Designing a helical minibinder against a bacterial DUF1493 protein

The target is a bacterial protein of the DUF1493 family, and the sequence used here may be a single domain of it. Its binding site combines exposed hydrophobic side chains and backbone groups in loops with charged residues on the adjoining helices.

Target sequence: MDIDATVHGLIEKHFWKMDNDTSLSDGDHVVLPEDMNSFLNDYSESLNVYIESFNFRRYFPNTGIWVLPNAILPEYLKTDHHKPEPLTVQMFIESAKAGRWLYD

The starting binder, of 91 residues: DELNEAKPEWNKAKVEFYNLFQAHAFEILTNEKHLALYEKAMKVYDKAEKEGKQAQDEKDPEKLEESIKKLKELIAQFNKEREELEAELNN

The predicted pose of the binder on its target:
């Protein structure tokens, strides 16, 4: 199985054609978090990639519920204070070649 | 091709609407007029999602072209609904 072609096939299945350096977490091709979750499940299953170290909020920070201060929210509702880190198609390709997520 | 151009356009429309909702969620959910506009937009959202999925699987070139045209029209309408909601939120 060609890993490059399989990753690009999954990208087209869930999104559209993208180049290896295209980011899904920022820039002109940012995708919705729920669509990223669907892609990740398919990617991990299809390519047997161990993604336990994938930190979802690193790339898709919670903006929170605007009305409440972070101090009183449960952890999963708290606002993240960092900008999204880039998440490129190339990162998925390299992680699939390694059999595990390489970027933590 | 035309579908690979329409899909990122649809995604951009969805992201813009998502960002609007996230910025104003409490006001939208607690104001009858804003909630009605939100629900109107979501009906267009459902149609555009369905049309996009149908276009992805369509083998007939004539039907594919028709589906892409419908999707582009729904994207334009969805953006119009977002703009109407945004205008009301800024009043």

The target's loops contribute F15, W16, K17 and the stretch from D28 to L32, while its helices contribute E12, K13, E34 and D35. All structures and outcomes here are computed predictions, untested by experiment.

The binder meets this site with its first helix. Binder N4 rests on target K17, and binder K7, P8 and N11 gather around target W16. K7 also hydrogen bonds to the backbone of target E12 and F15, and N11 to that of target V30. Further along, binder K14, V15 and Y18 surround target L32, with K14 forming a salt bridge to target D35. Each variant is compared with the parent sequence, the best design up to that point, and all replacements are in the binder.

In silico, Y18F+Q22E+Y45W should leave affinity about the same. Position 18 loses its hydroxyl and its steady contact with target L32, while W45, on the second helix, reaches that leucine. E22 settles against target I65, where glutamine only grazed the nearby loop. The gains and the loss may cancel, and the parent sequence is kept.

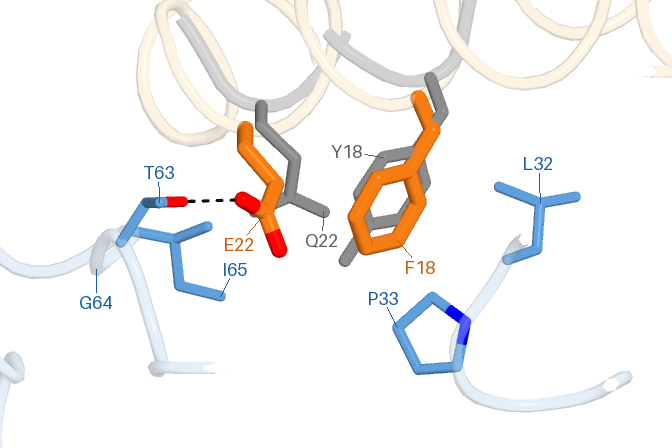
Y18F and Q22E with target L32, P33 and T63 to I65; in the close-ups, old side chains are gray, new ones orange and target residues blue. Each close-up shows one of several predicted models, with close polar atoms joined by dashes; the text goes by what most predictions agree on, which may be fewer bonds.

According to the prediction, K7W+N11I+Y45R makes the binder far worse at holding the target, and no reliable complex emerges. Position 45 had no steady contact to lose, but K7 and N11 both bonded to the target backbone. Isoleucine cannot make such a bond and tryptophan has a very different shape, so these two are the likelier causes. The variant is dropped.

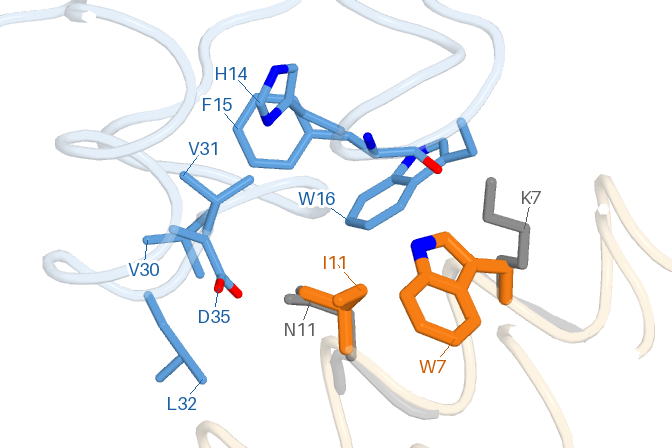
N11I and K7W, laid onto the earlier design's pose, with target F15, W16 and V30.

Y45R alone is evaluated for its effect on binding, and the predicted effect is favorable. Where tyrosine made no lasting contact, the long, positively charged arginine forms a salt bridge with target E34. Binder Y18 also gains contact with target P33. Y45R enters the parent sequence, and it looks an unlikely culprit for the preceding loss.

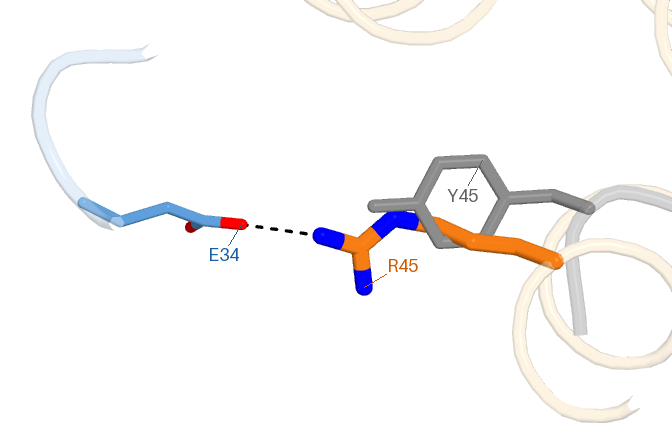
Y45R with target E34.

The forecast for N4F+A25F+Q56T is a setback. N4 had been lying against target K17 and bonding to its backbone, whereas phenylalanine cannot form that bond and hardly reaches the residue. Binder K7 also slips off target W16, and T56 loses a faint contact with target E12 and K13. F25 gains contact with target I65, but the combination is set aside.

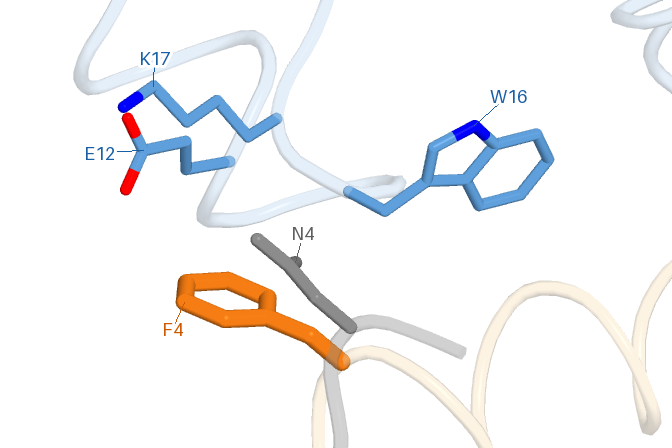
N4F with target E12, W16 and K17.

In silico, N11M+V15I+Q22I should lower affinity sharply, and the binder has no dependable placement. Methionine removes the amide that bonded to target V30, and isoleucine adds bulk where V15 met target L32. Q22 was only brushing target I65 and W66, so the first two replacements seem more suspect. None is retained.

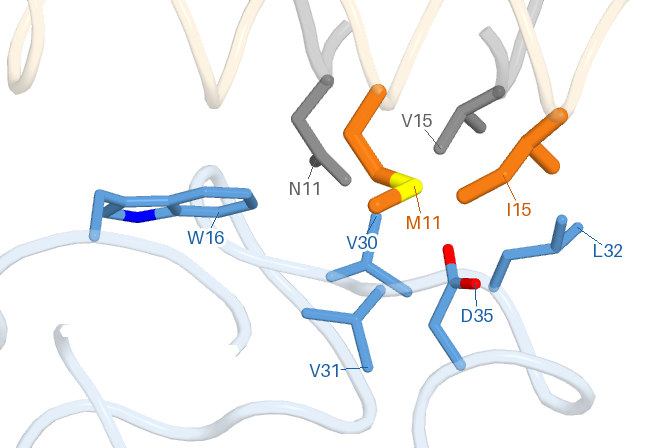
N11M and V15I with target W16, V30 and L32.

The prediction has N11W+Q22W+Q56S holding the target far less well, again without a credible complex. Both glutamines were marginal to the interface. N11 was central, and a large indole probably cannot fit beside target W16 while preserving the bond to target V30. The parent sequence stands.

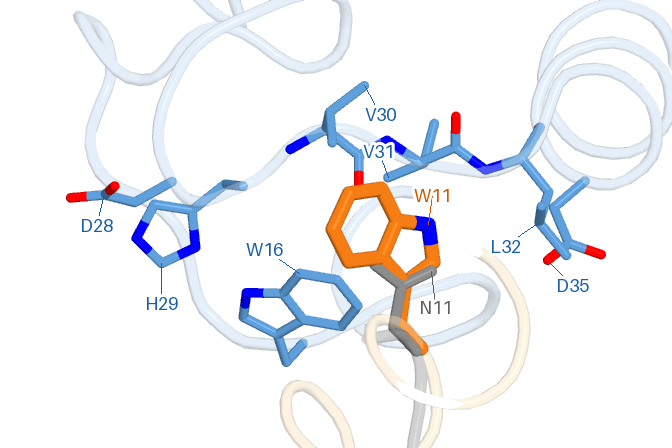
N11W, laid onto the earlier design's pose, with target W16 and V30.

For N4D+K7D+Y18F, the computed effect on binding is strongly unfavorable, with no trustworthy binding mode. K7 had donated hydrogen bonds to the backbone of target E12 and F15, which a short, negative aspartate cannot do. Both aspartates also bring like charge toward target E12. Y18F, at target L32 and P33, appeared earlier in a neutral variant, so the acids are the more plausible cause. The variant is discarded.

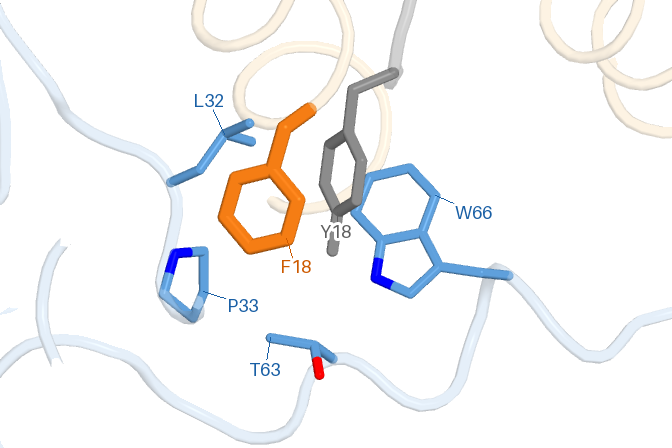
Y18F with target L32 and P33.

P8E+A13G+K47E comes out as a predicted improvement. E8 keeps proline's contact with target W16 and adds a hydrogen bond to target H29. Binder N4 now lies against target E12 and W16, although K7 leaves W16 and binder D1 approaches the like charge of E12. Positions 13 and 47 have no steady target contact before or after. Position 8 offers the visible explanation, but it is not isolated, and all three replacements are carried forward.

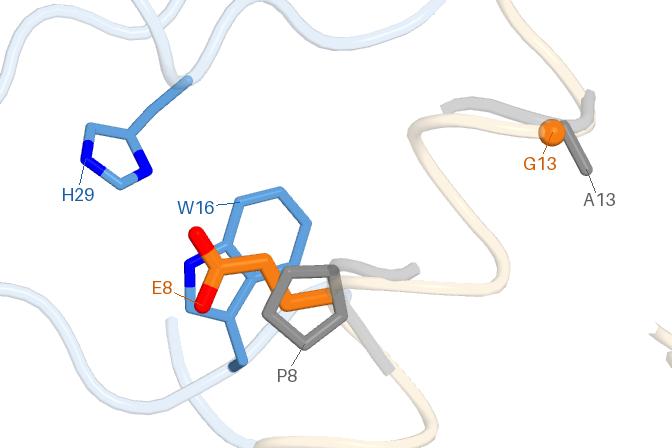
P8E and A13G with target W16 and H29.

In silico, K14R should weaken binding greatly. Arginine, like lysine, lies against target L32 and pairs with target D35, so the contacts do not explain the loss. Conserving charge does not guarantee a harmless replacement, and K14 stays.

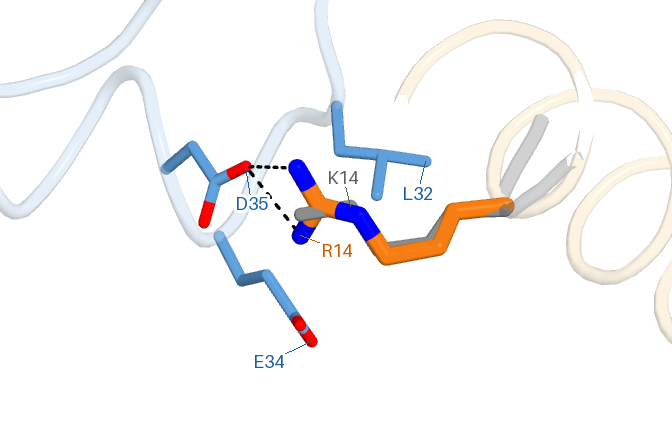
K14R with target L32, E34 and D35.

According to the prediction, E8G+Q22W+A25Y leaves the binder with a far poorer hold. Glycine gives up the bond to target H29 and most of the contact with target W16, and binder N4 shifts from target E12 to K17. In the parent sequence, Q22 bonds to target T63 and lies against I65, whereas W22 only skims that loop. Y25 touches I65, as alanine did. With several possible causes of the loss, the whole set is rejected.

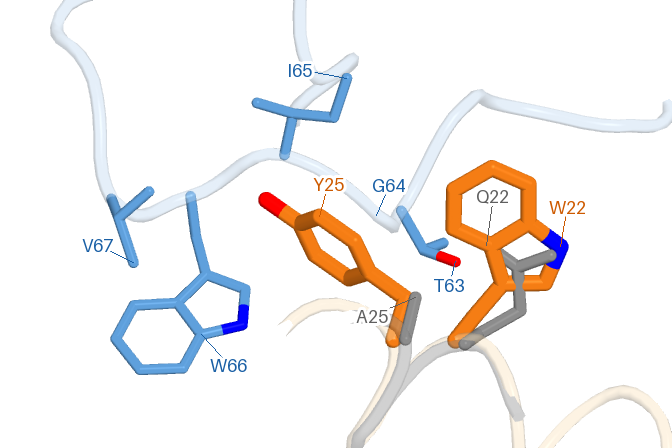
Q22W and A25Y with the target segment from T63 to V67.

When E8Y+Q22K+Q56H is evaluated, the predicted effect on binding is neutral. Y8 lies across target W16 and H29 and trades glutamate's bond to H29 for one to the backbone of target D28. K22 keeps the bond to target T63 but leaves I65, and H56 meets target K13. An aromatic ring appears to fit at position 8, but without a net gain the parent sequence is unchanged.

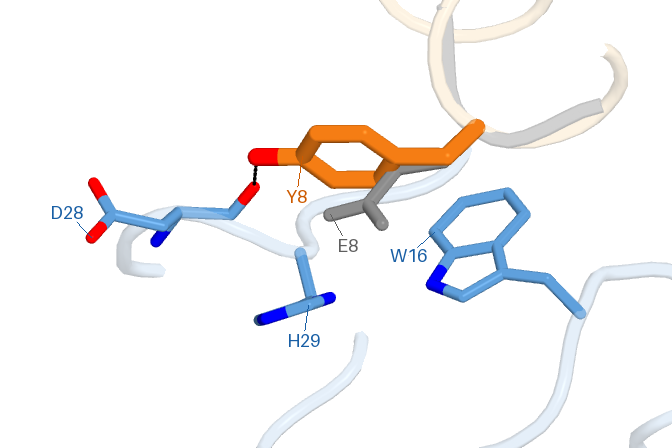
E8Y with target W16, D28 and H29.

The forecast for N11F+V15L+Y18I is a large setback, with no convincing complex. Phenylalanine cannot bond to target V30, and the other replacements reshape the surface that covered target L32 and P33. Hydrophobicity alone seems no substitute for fit, and the variant goes no further.

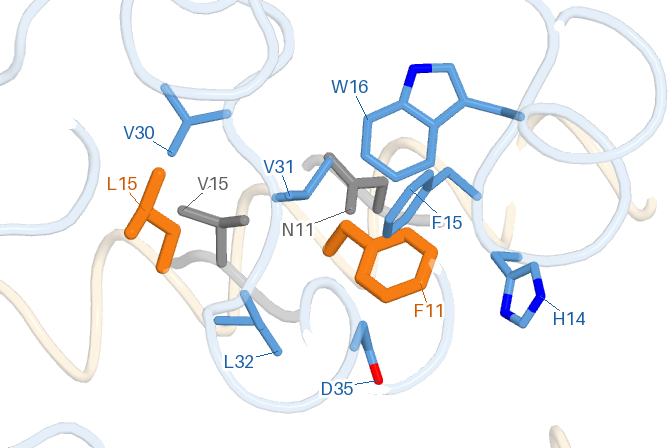
N11F and V15L with target W16, V30 and L32.

In silico, A25Y by itself should lower affinity substantially. Tyrosine touches target G64 as well as I65, but binder Y18 loses target P33 and binder Q22 loses I65. The ring may wedge the helix away from the target, which would also fit the losses in the earlier variants carrying F25 or Y25. Alanine is retained.

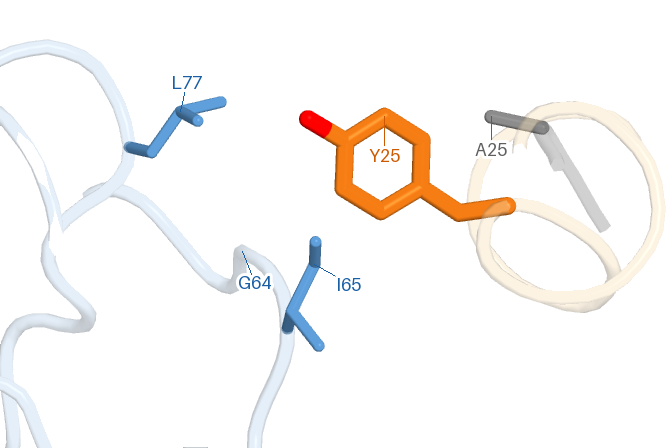
A25Y with target G64, I65 and L77.

V15S is predicted to make the binder far worse at holding the target, leaving its position uncertain. Valine's branched hydrocarbon sat against target L32. Serine is smaller and polar, and probably leaves that greasy surface poorly covered. V15 remains.

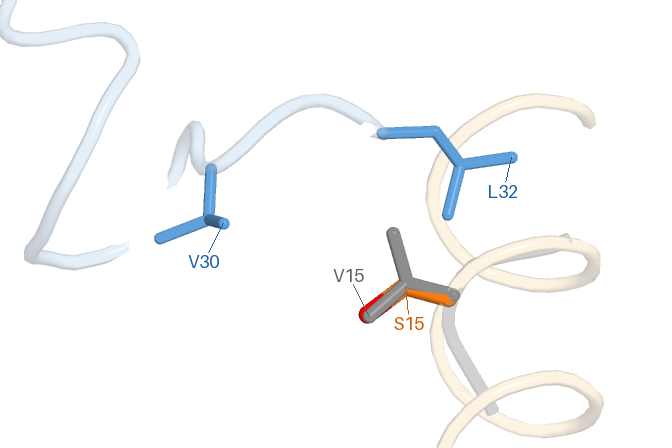
V15S, laid onto the earlier design's pose, with target V30 and L32.

For F26L, the computed effect on binding is neutral. Neither side chain makes steady contact with the target, so exchanging one hydrophobic residue for another here plausibly matters little. The parent sequence keeps F26.

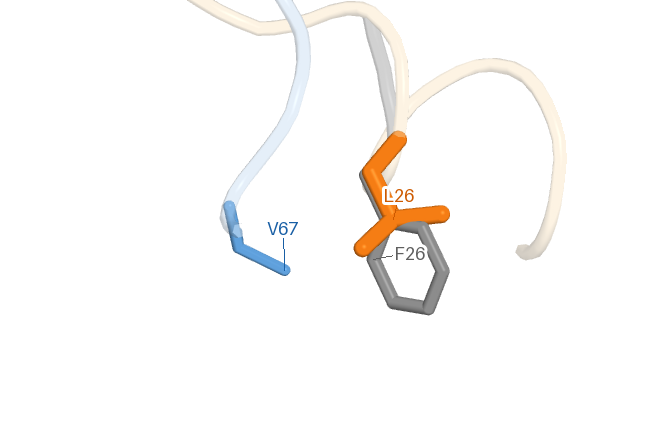
F26L with target V67.

R45S amounts to a neutral change in the prediction, although serine loses the salt bridge to target E34. The bridge therefore seems dispensable in this background, and the earlier gain from Y45R may have owed something to removing tyrosine. R45 is kept.

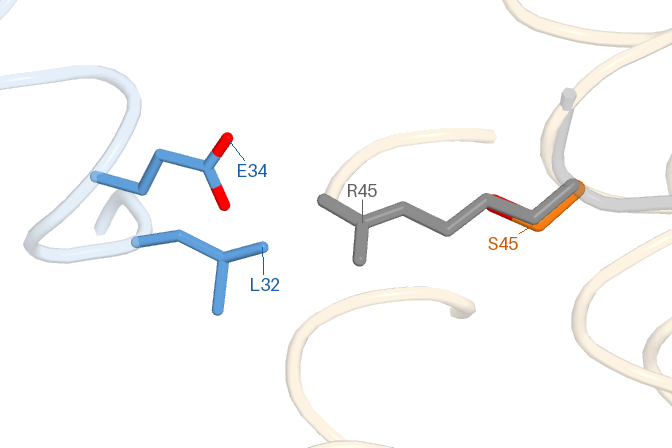
R45S with target L32 and E34.

In silico, E8F+E16A+G52A should raise affinity. F8 gives up the hydrogen bond to target H29 but lays its ring against both H29 and W16, while binder N4 loses its bond to the backbone of target K17. Positions 16 and 52 make no steady target contact in either form, though alanine favors helices, especially in place of glycine. Packing and helix stability may both contribute, and all three replacements join the parent sequence.

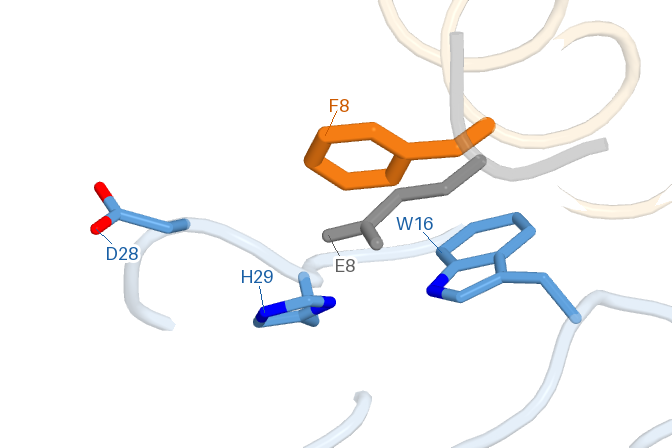
E8F with target W16, D28 and H29.

According to the prediction, F8K loosens the binder's hold. Lysine still reaches target W16 but no longer meets target H29. This single replacement supports the inference that position 8 does best when it engages both rings, as E8, Y8 and F8 did. F8 stays.

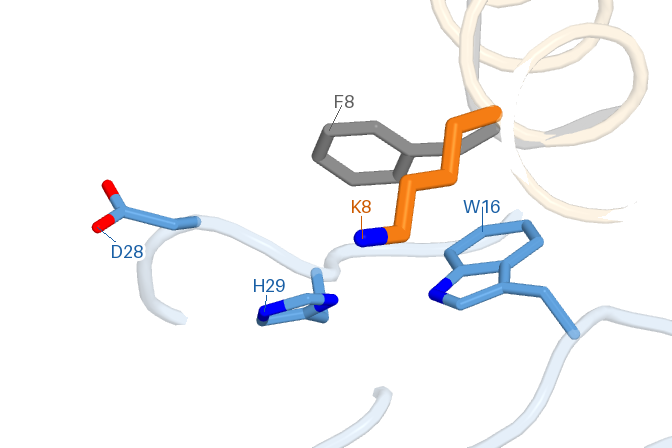
F8K with target W16, D28 and H29.

N11L is evaluated on its own, and its predicted effect on binding is strongly unfavorable, with no reliable complex. Leucine is close to asparagine in size and could in principle lie against target W16, but it cannot bond to the backbone of target V30. That missing bond would fit every variant that replaced N11, and the asparagine is kept.

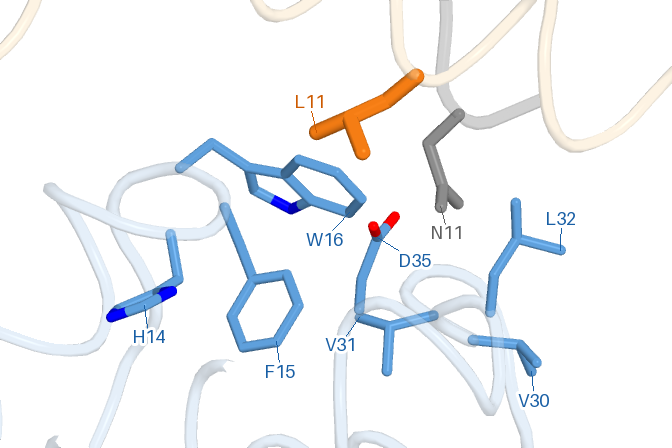
N11L with target W16, V30 and L32.

The best design overall carries P8F+A13G+E16A+Y45R+K47E+G52A. It is predicted to bind far better than the starting binder, and its interface is modelled with confidence.

Final sequence: DELNEAKFEWNKGKVAFYNLFQAHAFEILTNEKHLALYEKAMKVRDEAEKEAKQAQDEKDPEKLEESIKKLKELIAQFNKEREELEAELNN

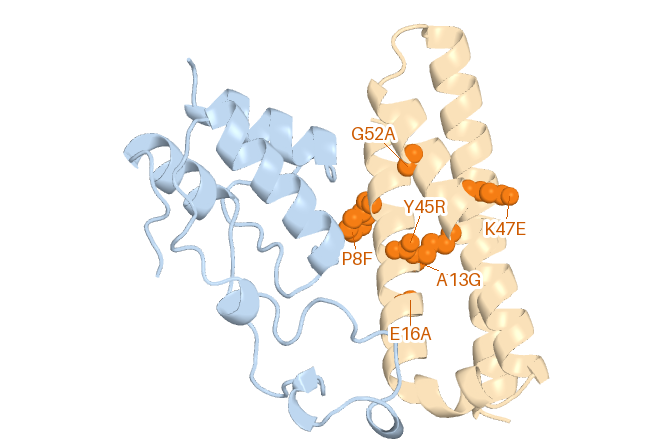
The whole final complex, with the target pale blue, the binder pale orange and side chains that differ from the start as orange spheres.

For this target, the predictions favor a helix that pairs backbone hydrogen bonds with closely fitted packing around target W16 and L32. Binder position 11 needs asparagine to reach target V30, and position 15 a compact hydrophobe, valine, against target V30 and L32. Position 14 prefers lysine, even over arginine, at target L32 and D35. Position 8 should engage both target W16 and H29, which phenylalanine does well. Binder K7 at the backbone of target E12 and F15, N4 at target E12 and W16, and Y18 on target L32 are worth keeping, though none was replaced alone.

The second helix appears to matter less at the interface. In the final model, binder Q56 rests on target K13, R45 shows no steady salt bridge, and binder E49 sits near the like charge of target D35. The predictions argue against hydrophobic replacements at position 11, serine at 15, lysine at 8 and aromatic bulk at 25, and, less directly, against acids at 4 and 7.